Side-chain swaps in a minibinder against a phage terminase subunit

The target was the P27 family phage terminase small subunit from Actinomycetes.

Target sequence: MTDTAPTPAPAPATLGEHGAALWDRLLTHLTFDVHELVILATACAMADKIAALDAAVAEDGYMVTSARGARRVHPAIAESRQLALAQARIFVALRVPQGYSTSQTPSGPLRQAQRRGMRGVQQLPRSA

Starting binder: SEESKEEKRRRKILIILIEIMVSELRKYRPDFTEEEARQMVEENLQKESLDTLEYYLDILEGQQ

Predicted starting complex, target first:
Amino acid sequence: MTDTAPTPAPAPATLGEHGAALWDRLLTHLTFDVHELVILATACAMADKIAALDAAVAEDGYMVTSARGARRVHPAIAESRQLALAQARIFVALRVPQGYSTSQTPSGPLRQAQRRGMRGVQQLPRSA
Amino acid sequence: SEESKEEKRRRKILIILIEIMVSELRKYRPDFTEEEARQMVEENLQKESLDTLEYYLDILEGQQ
């Protein structure tokens, strides 16, 4: 017997490990309209592509050598960045709150908590 | 009377988007019939501006 909370839509079977994890994380906390789920699936699929490109860079290194001996920045670096930017634009269009869609540093409510913490950070260890 | 160029473009884009989105939606909501999925997608797309619809189409066609 499950809790009364709504059951999130299952991740599309076409998503890989990274895409499915992102989908599940977002739907744990957020609700989307039906047409937005289609766009969300595209953004989640980008996570799988980004991971694959990043893995190629990790294996090959940031610089690769062509058949002619020229050294070039690994082309997957630029492609991964372009996918990450496209994914971010999708999340902005879907109004996904910051912190749910990426691991980048949050800038929203944490800033307010940060201010409260700074005012109350009188943390001298006193035992006398 | 005569439909504006914007309204014609919107309708043209909607026809394409609905077909793509219904097909994709049913992959992860197999509990929806085609009729149910179409109705839901059509209703929800009415909320979006033409710019957003064009953006969605660009995203989804780029997958192909």

All structures and binding effects described here were predicted, not measured.

The first mutant was E24D/L45Y. Binder E24 lay against target V38, and binder L45 against target H35. The pair was predicted to weaken binding, and the starting binder remained the working design. The mutant could not be placed reliably on the target, though a tyrosine may have been too bulky beside that histidine.

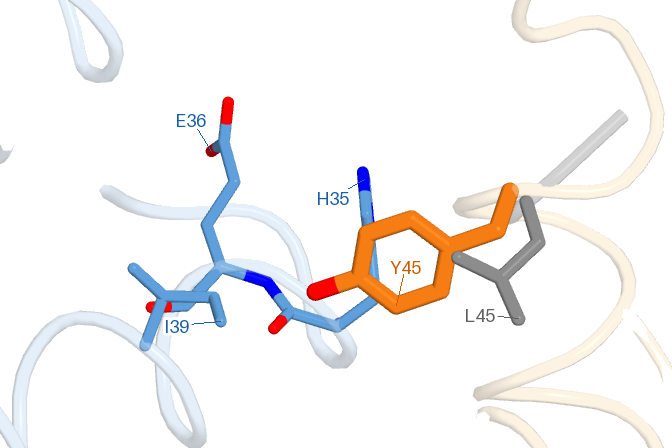
L45Y overlaid on the earlier pose near H35, E36 and I39, with the old side chain gray, the new one orange and target residues blue. Throughout, dashed lines are the polar contacts of just the one model drawn; a bond that most other predictions lack is treated as absent in the text.

In R29Y/Y56S, the binder's arginine had grazed target A9 and P10, while its tyrosine covered target H35 and I39. The predicted effect was deleterious. No dependable complex emerged, perhaps because serine was too small to bury the hydrophobic isoleucine.

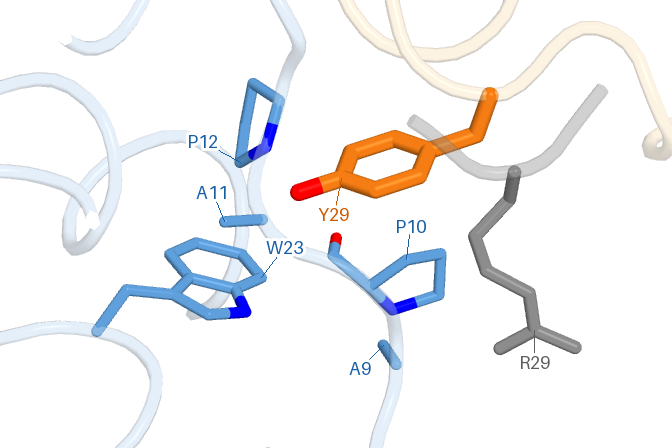
R29Y overlaid near target A9, P10 and W23.

Next came Y28F/L60P. Binder Y28 touched target P12, W23 and L37 and hydrogen-bonded to the backbone of L37 and V38; binder L60 met target V38 and I39. Binding was predicted to weaken. The binding mode became uncertain, and proline, which lacks a backbone NH, may have disrupted the binder's third helix.

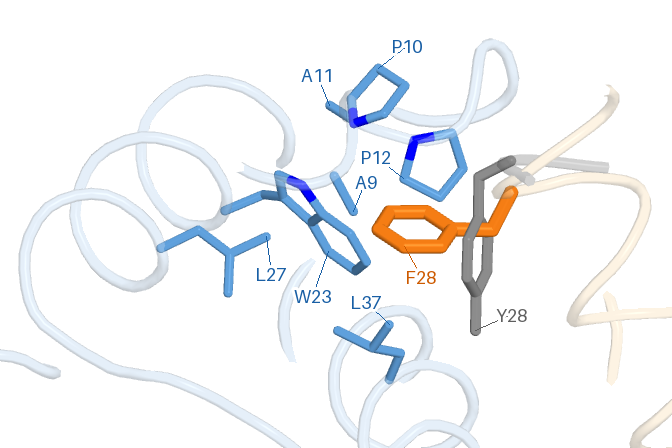
Y28F overlaid near target P12, W23 and L37.

Y55K/L60F replaced the same leucine, along with a binder tyrosine resting on target A93. This too was predicted to be deleterious. With no firm placement to inspect, I could only suspect repulsion between the lysine and target R89, or crowding by the phenylalanine.

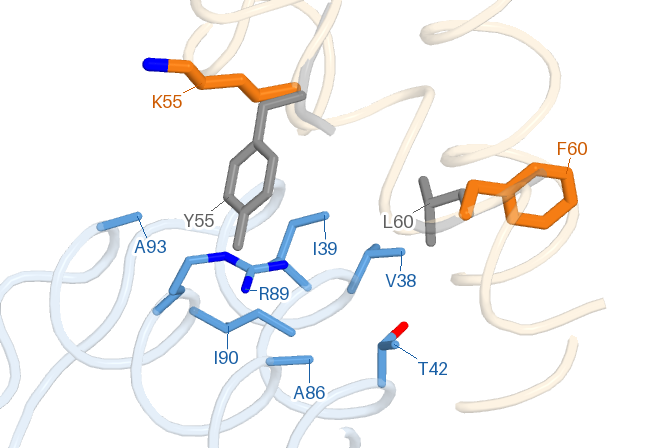
Y55K/L60F overlaid near target V38, I39, R89 and A93.

N44T/L60I changed binder N44, which leaned on target D33 and H35, and again the leucine over target V38 and I39. The prediction was for weaker binding. The complex was poorly defined; both new residues were beta-branched, which may have suited their helices badly.

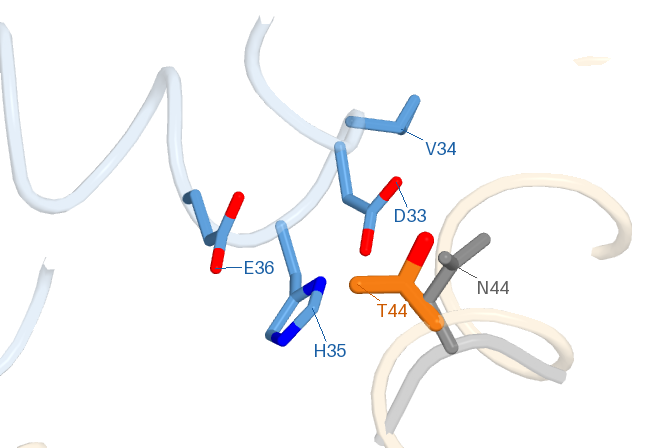
N44T overlaid near target D33, V34 and H35.

N44Q/L60I revisited those two contacts with a longer amide at binder position 44. It was predicted to be deleterious, and again gave no trustworthy arrangement. The shared isoleucine was a suspect, but it was never tested alone.

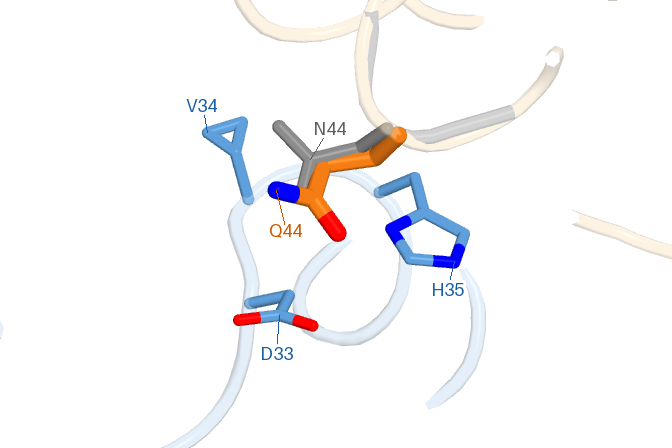
N44Q overlaid near target D33, V34 and H35.

M40F/N44E altered the binder's second helix, where M40 touched target V34 and N44 adjoined target D33 and H35. Predicted binding weakened. The model did not settle on an interface, though a glutamate so near target D33 could have been repelled.

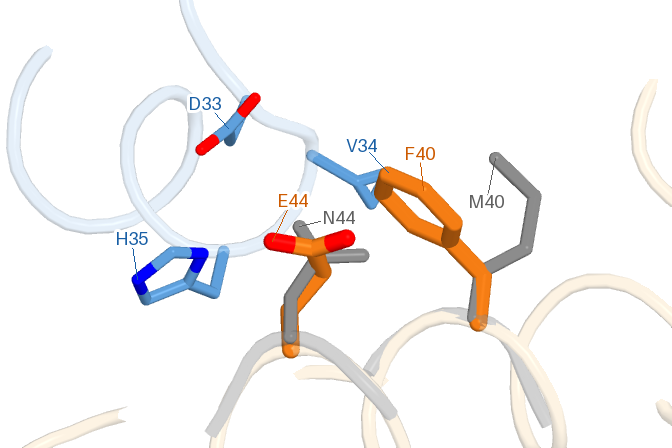
M40F/N44E overlaid near target D33, V34 and H35.

In M21T/E48M, the binder's methionine had spanned target H35, V38 and I39. Its glutamate had hydrogen-bonded to target H35 while sitting near the like-charged E36. The swaps were predicted to be deleterious. The docking was unreliable, but losing the hydrogen bond and some hydrophobic reach plausibly outweighed any relief of repulsion.

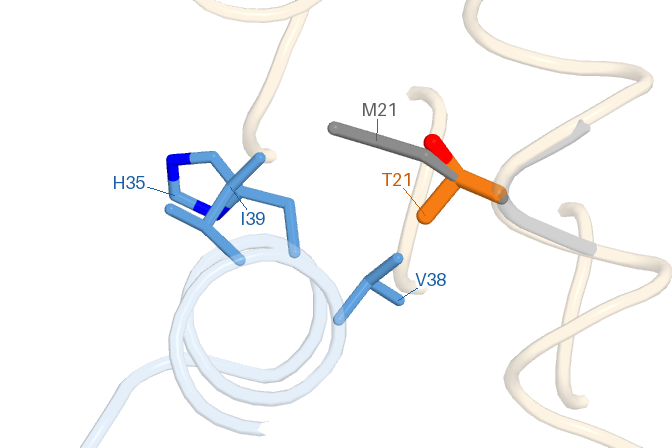
M21T overlaid near target H35, V38 and I39.

R29N/E48N changed two binder loop residues, one brushing target A9 and P10, the other bonded to target H35. Weaker binding was predicted, with no convincing bound geometry. Asparagine can hydrogen-bond, but may have been too short to stand in for the glutamate.

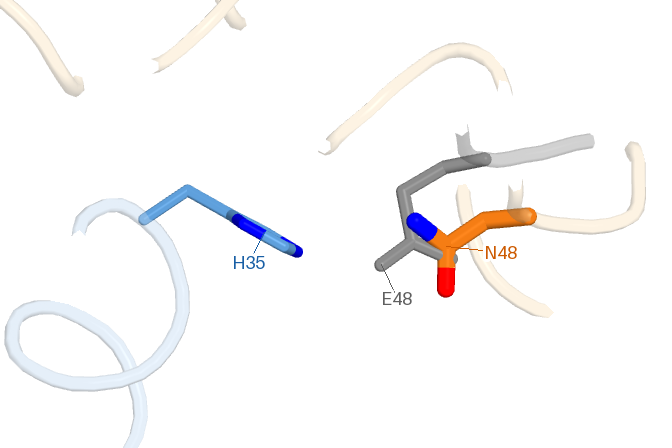
E48N beside target H35.

L25R/L60D exchanged binder leucines that contacted target V34, and target V38 and I39, respectively. The mutant was predicted to be deleterious. Its position on the target was unresolved, but burying charges against these aliphatic side chains would likely have been costly.

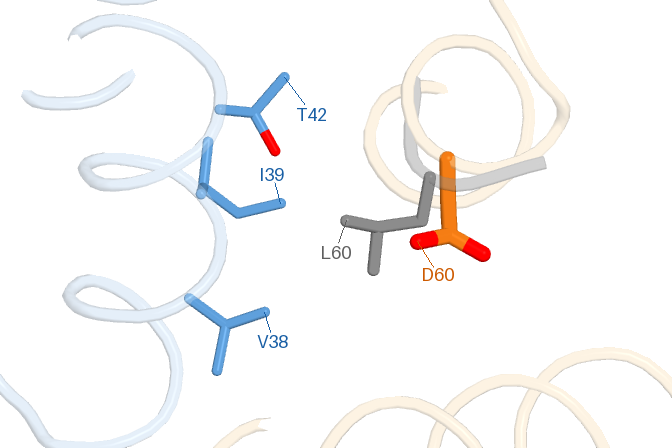
L60D overlaid near target V38, I39 and T42.

V41I/Y55V involved binder V41, in the second helix with no consistent target contact, and binder Y55, in the third helix against target A93. It was predicted to strengthen binding greatly and became the working design. The new isoleucine reached target H35, while the valine only skimmed target R89 and A93. Binder D58 formed a salt bridge with target R89, binder L25 gained target V38, and binder I59 gained target I39. Meanwhile binder M21 left target H35 and I39, and binder Y28 lost its hydrogen bond to target L37. The added methylene may have filled a gap while removal of the ring let the third helix settle, but neither swap could be credited separately.

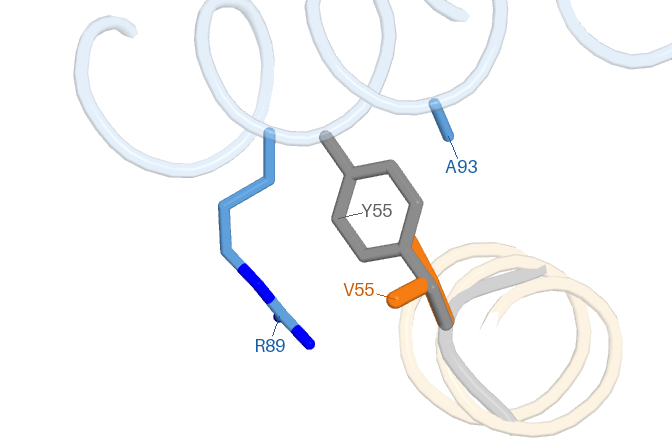
Y55V beside target R89 and A93, with the old binder overlaid on the new pose.

On that background, L45V/V55G trimmed the binder leucine against target H35 and the valine at the edge of target R89 and A93. The predicted result was deleterious. Binder V45 still touched the histidine, but G55 made no lasting contact. Binder M21 regained target H35 and I39, and binder Y56 reached target A93, yet the salt bridge to target R89 disappeared, as did binder L60's contact with target T42. Glycine may have loosened the third helix.

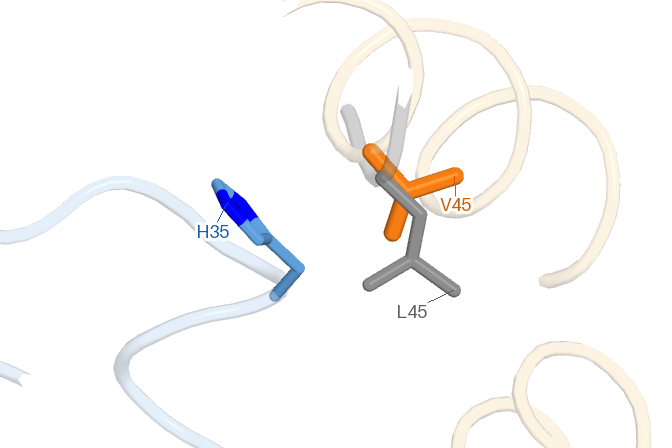
L45V beside target H35.

E24M/M40W replaced binder E24, by then only just in contact with target V38, and binder M40, on target V34. It was predicted to weaken binding. The new methionine nevertheless met target V38, the tryptophan covered target V34, L124 and P125, and binder M21 returned to target H35 and I39. Binder I59 lost target I39, but the contacts did not clearly explain the result.

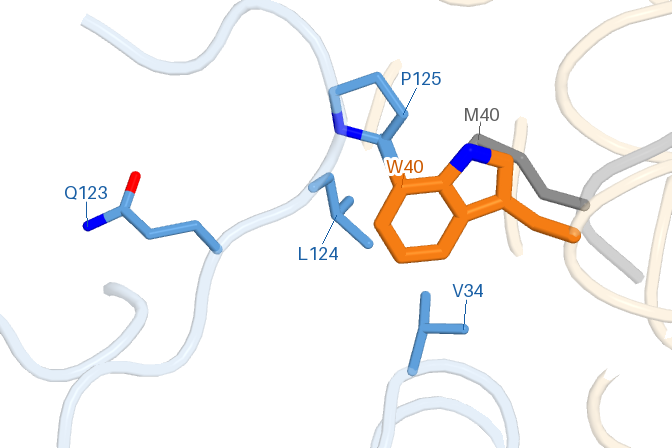
M40W beside target V34, L124 and P125.

Y28D/N44G followed. In the working design, binder Y28 lay on target P12, and binder N44 on target V34 and H35. The pair was predicted to be beneficial and was carried forward. The aspartate kept the proline contact, and the glycine's backbone hydrogen-bonded to target H35. Binder V55 settled against target R89, although binder K47 lost its salt bridge with target D33. Having no side chain at position 44 may have let the histidine approach the backbone, which threonine, glutamine and glutamate would not have allowed. The aspartate's share remained unknown.

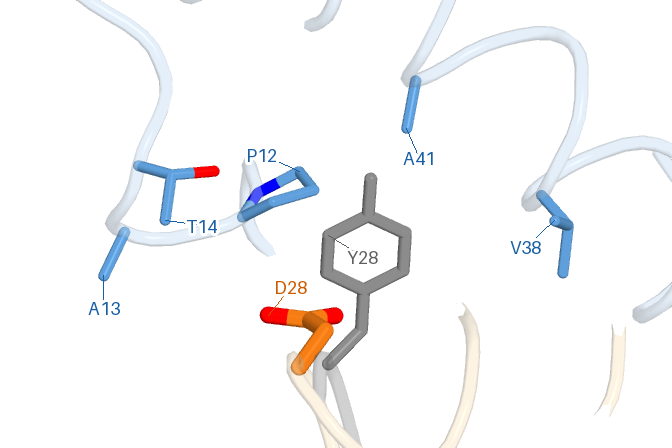
Y28D beside target P12, A13 and V38.

E24N/I41Y then changed the binder glutamate fringing target V38 and the isoleucine against target H35. Binding was predicted to weaken. The asparagine made no stable contact, while the tyrosine spread over target V34, H35 and V38. Binder M21 recovered target H35 and I39, and binder V55 met target A93, but binder L25 lost both target valines and binder D28 left target P12. The ring may have wedged the first helix away.

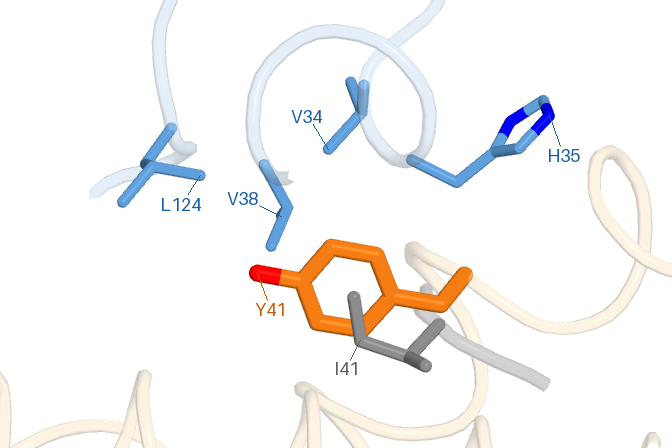
I41Y beside target V34, H35 and V38.

F32A/Y56R removed two binder aromatics, the loop phenylalanine on target P125 and the third-helix tyrosine on target I39. It was predicted to be strongly deleterious. No credible complex remained, possibly because both rings had shielded hydrophobic surface or supported the binder's own fold.

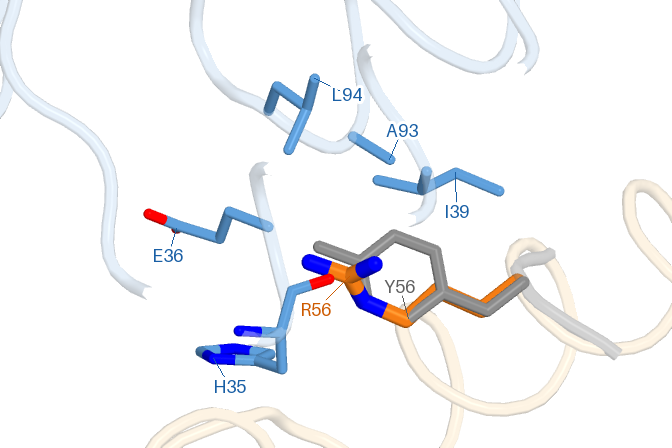
Y56R overlaid near target H35, I39 and L94.

The best design overall carried Y28D/V41I/N44G/Y55V, and was predicted to bind far more strongly than the start, with a confidently modelled interface.

Final binder: SEESKEEKRRRKILIILIEIMVSELRKDRPDFTEEEARQMIEEGLQKESLDTLEVYLDILEGQQ

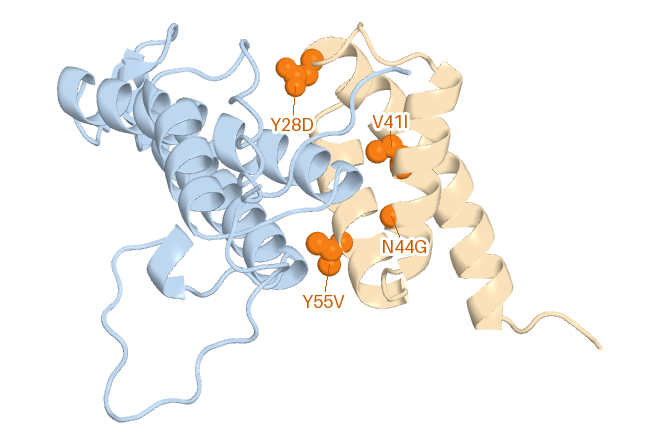
The final complex, with the target pale blue, the binder pale orange and side chains differing from the start as orange spheres.

The predictions favored hydrophobic cover over target V34, V38 and I39, supplied by binder M21, L25, M40, Y56, I59 and L60, with binder F32 on target P125. Target H35 was best served by medium aliphatic side chains at binder positions 41 and 45, an exposed backbone at G44 and a hydrogen bond from E48. Around target R89, the preferred arrangement was a compact valine at binder position 55 and an acid at 58, while binder Q63 hydrogen-bonded to target K49.

The predictions disfavored charges on the hydrophobic patch, larger rings at binder positions 40, 41 and 45, proline or glycine in the third helix, and every mutant that replaced L60. Since all swaps came in pairs, these preferences remained inferences about the individual positions.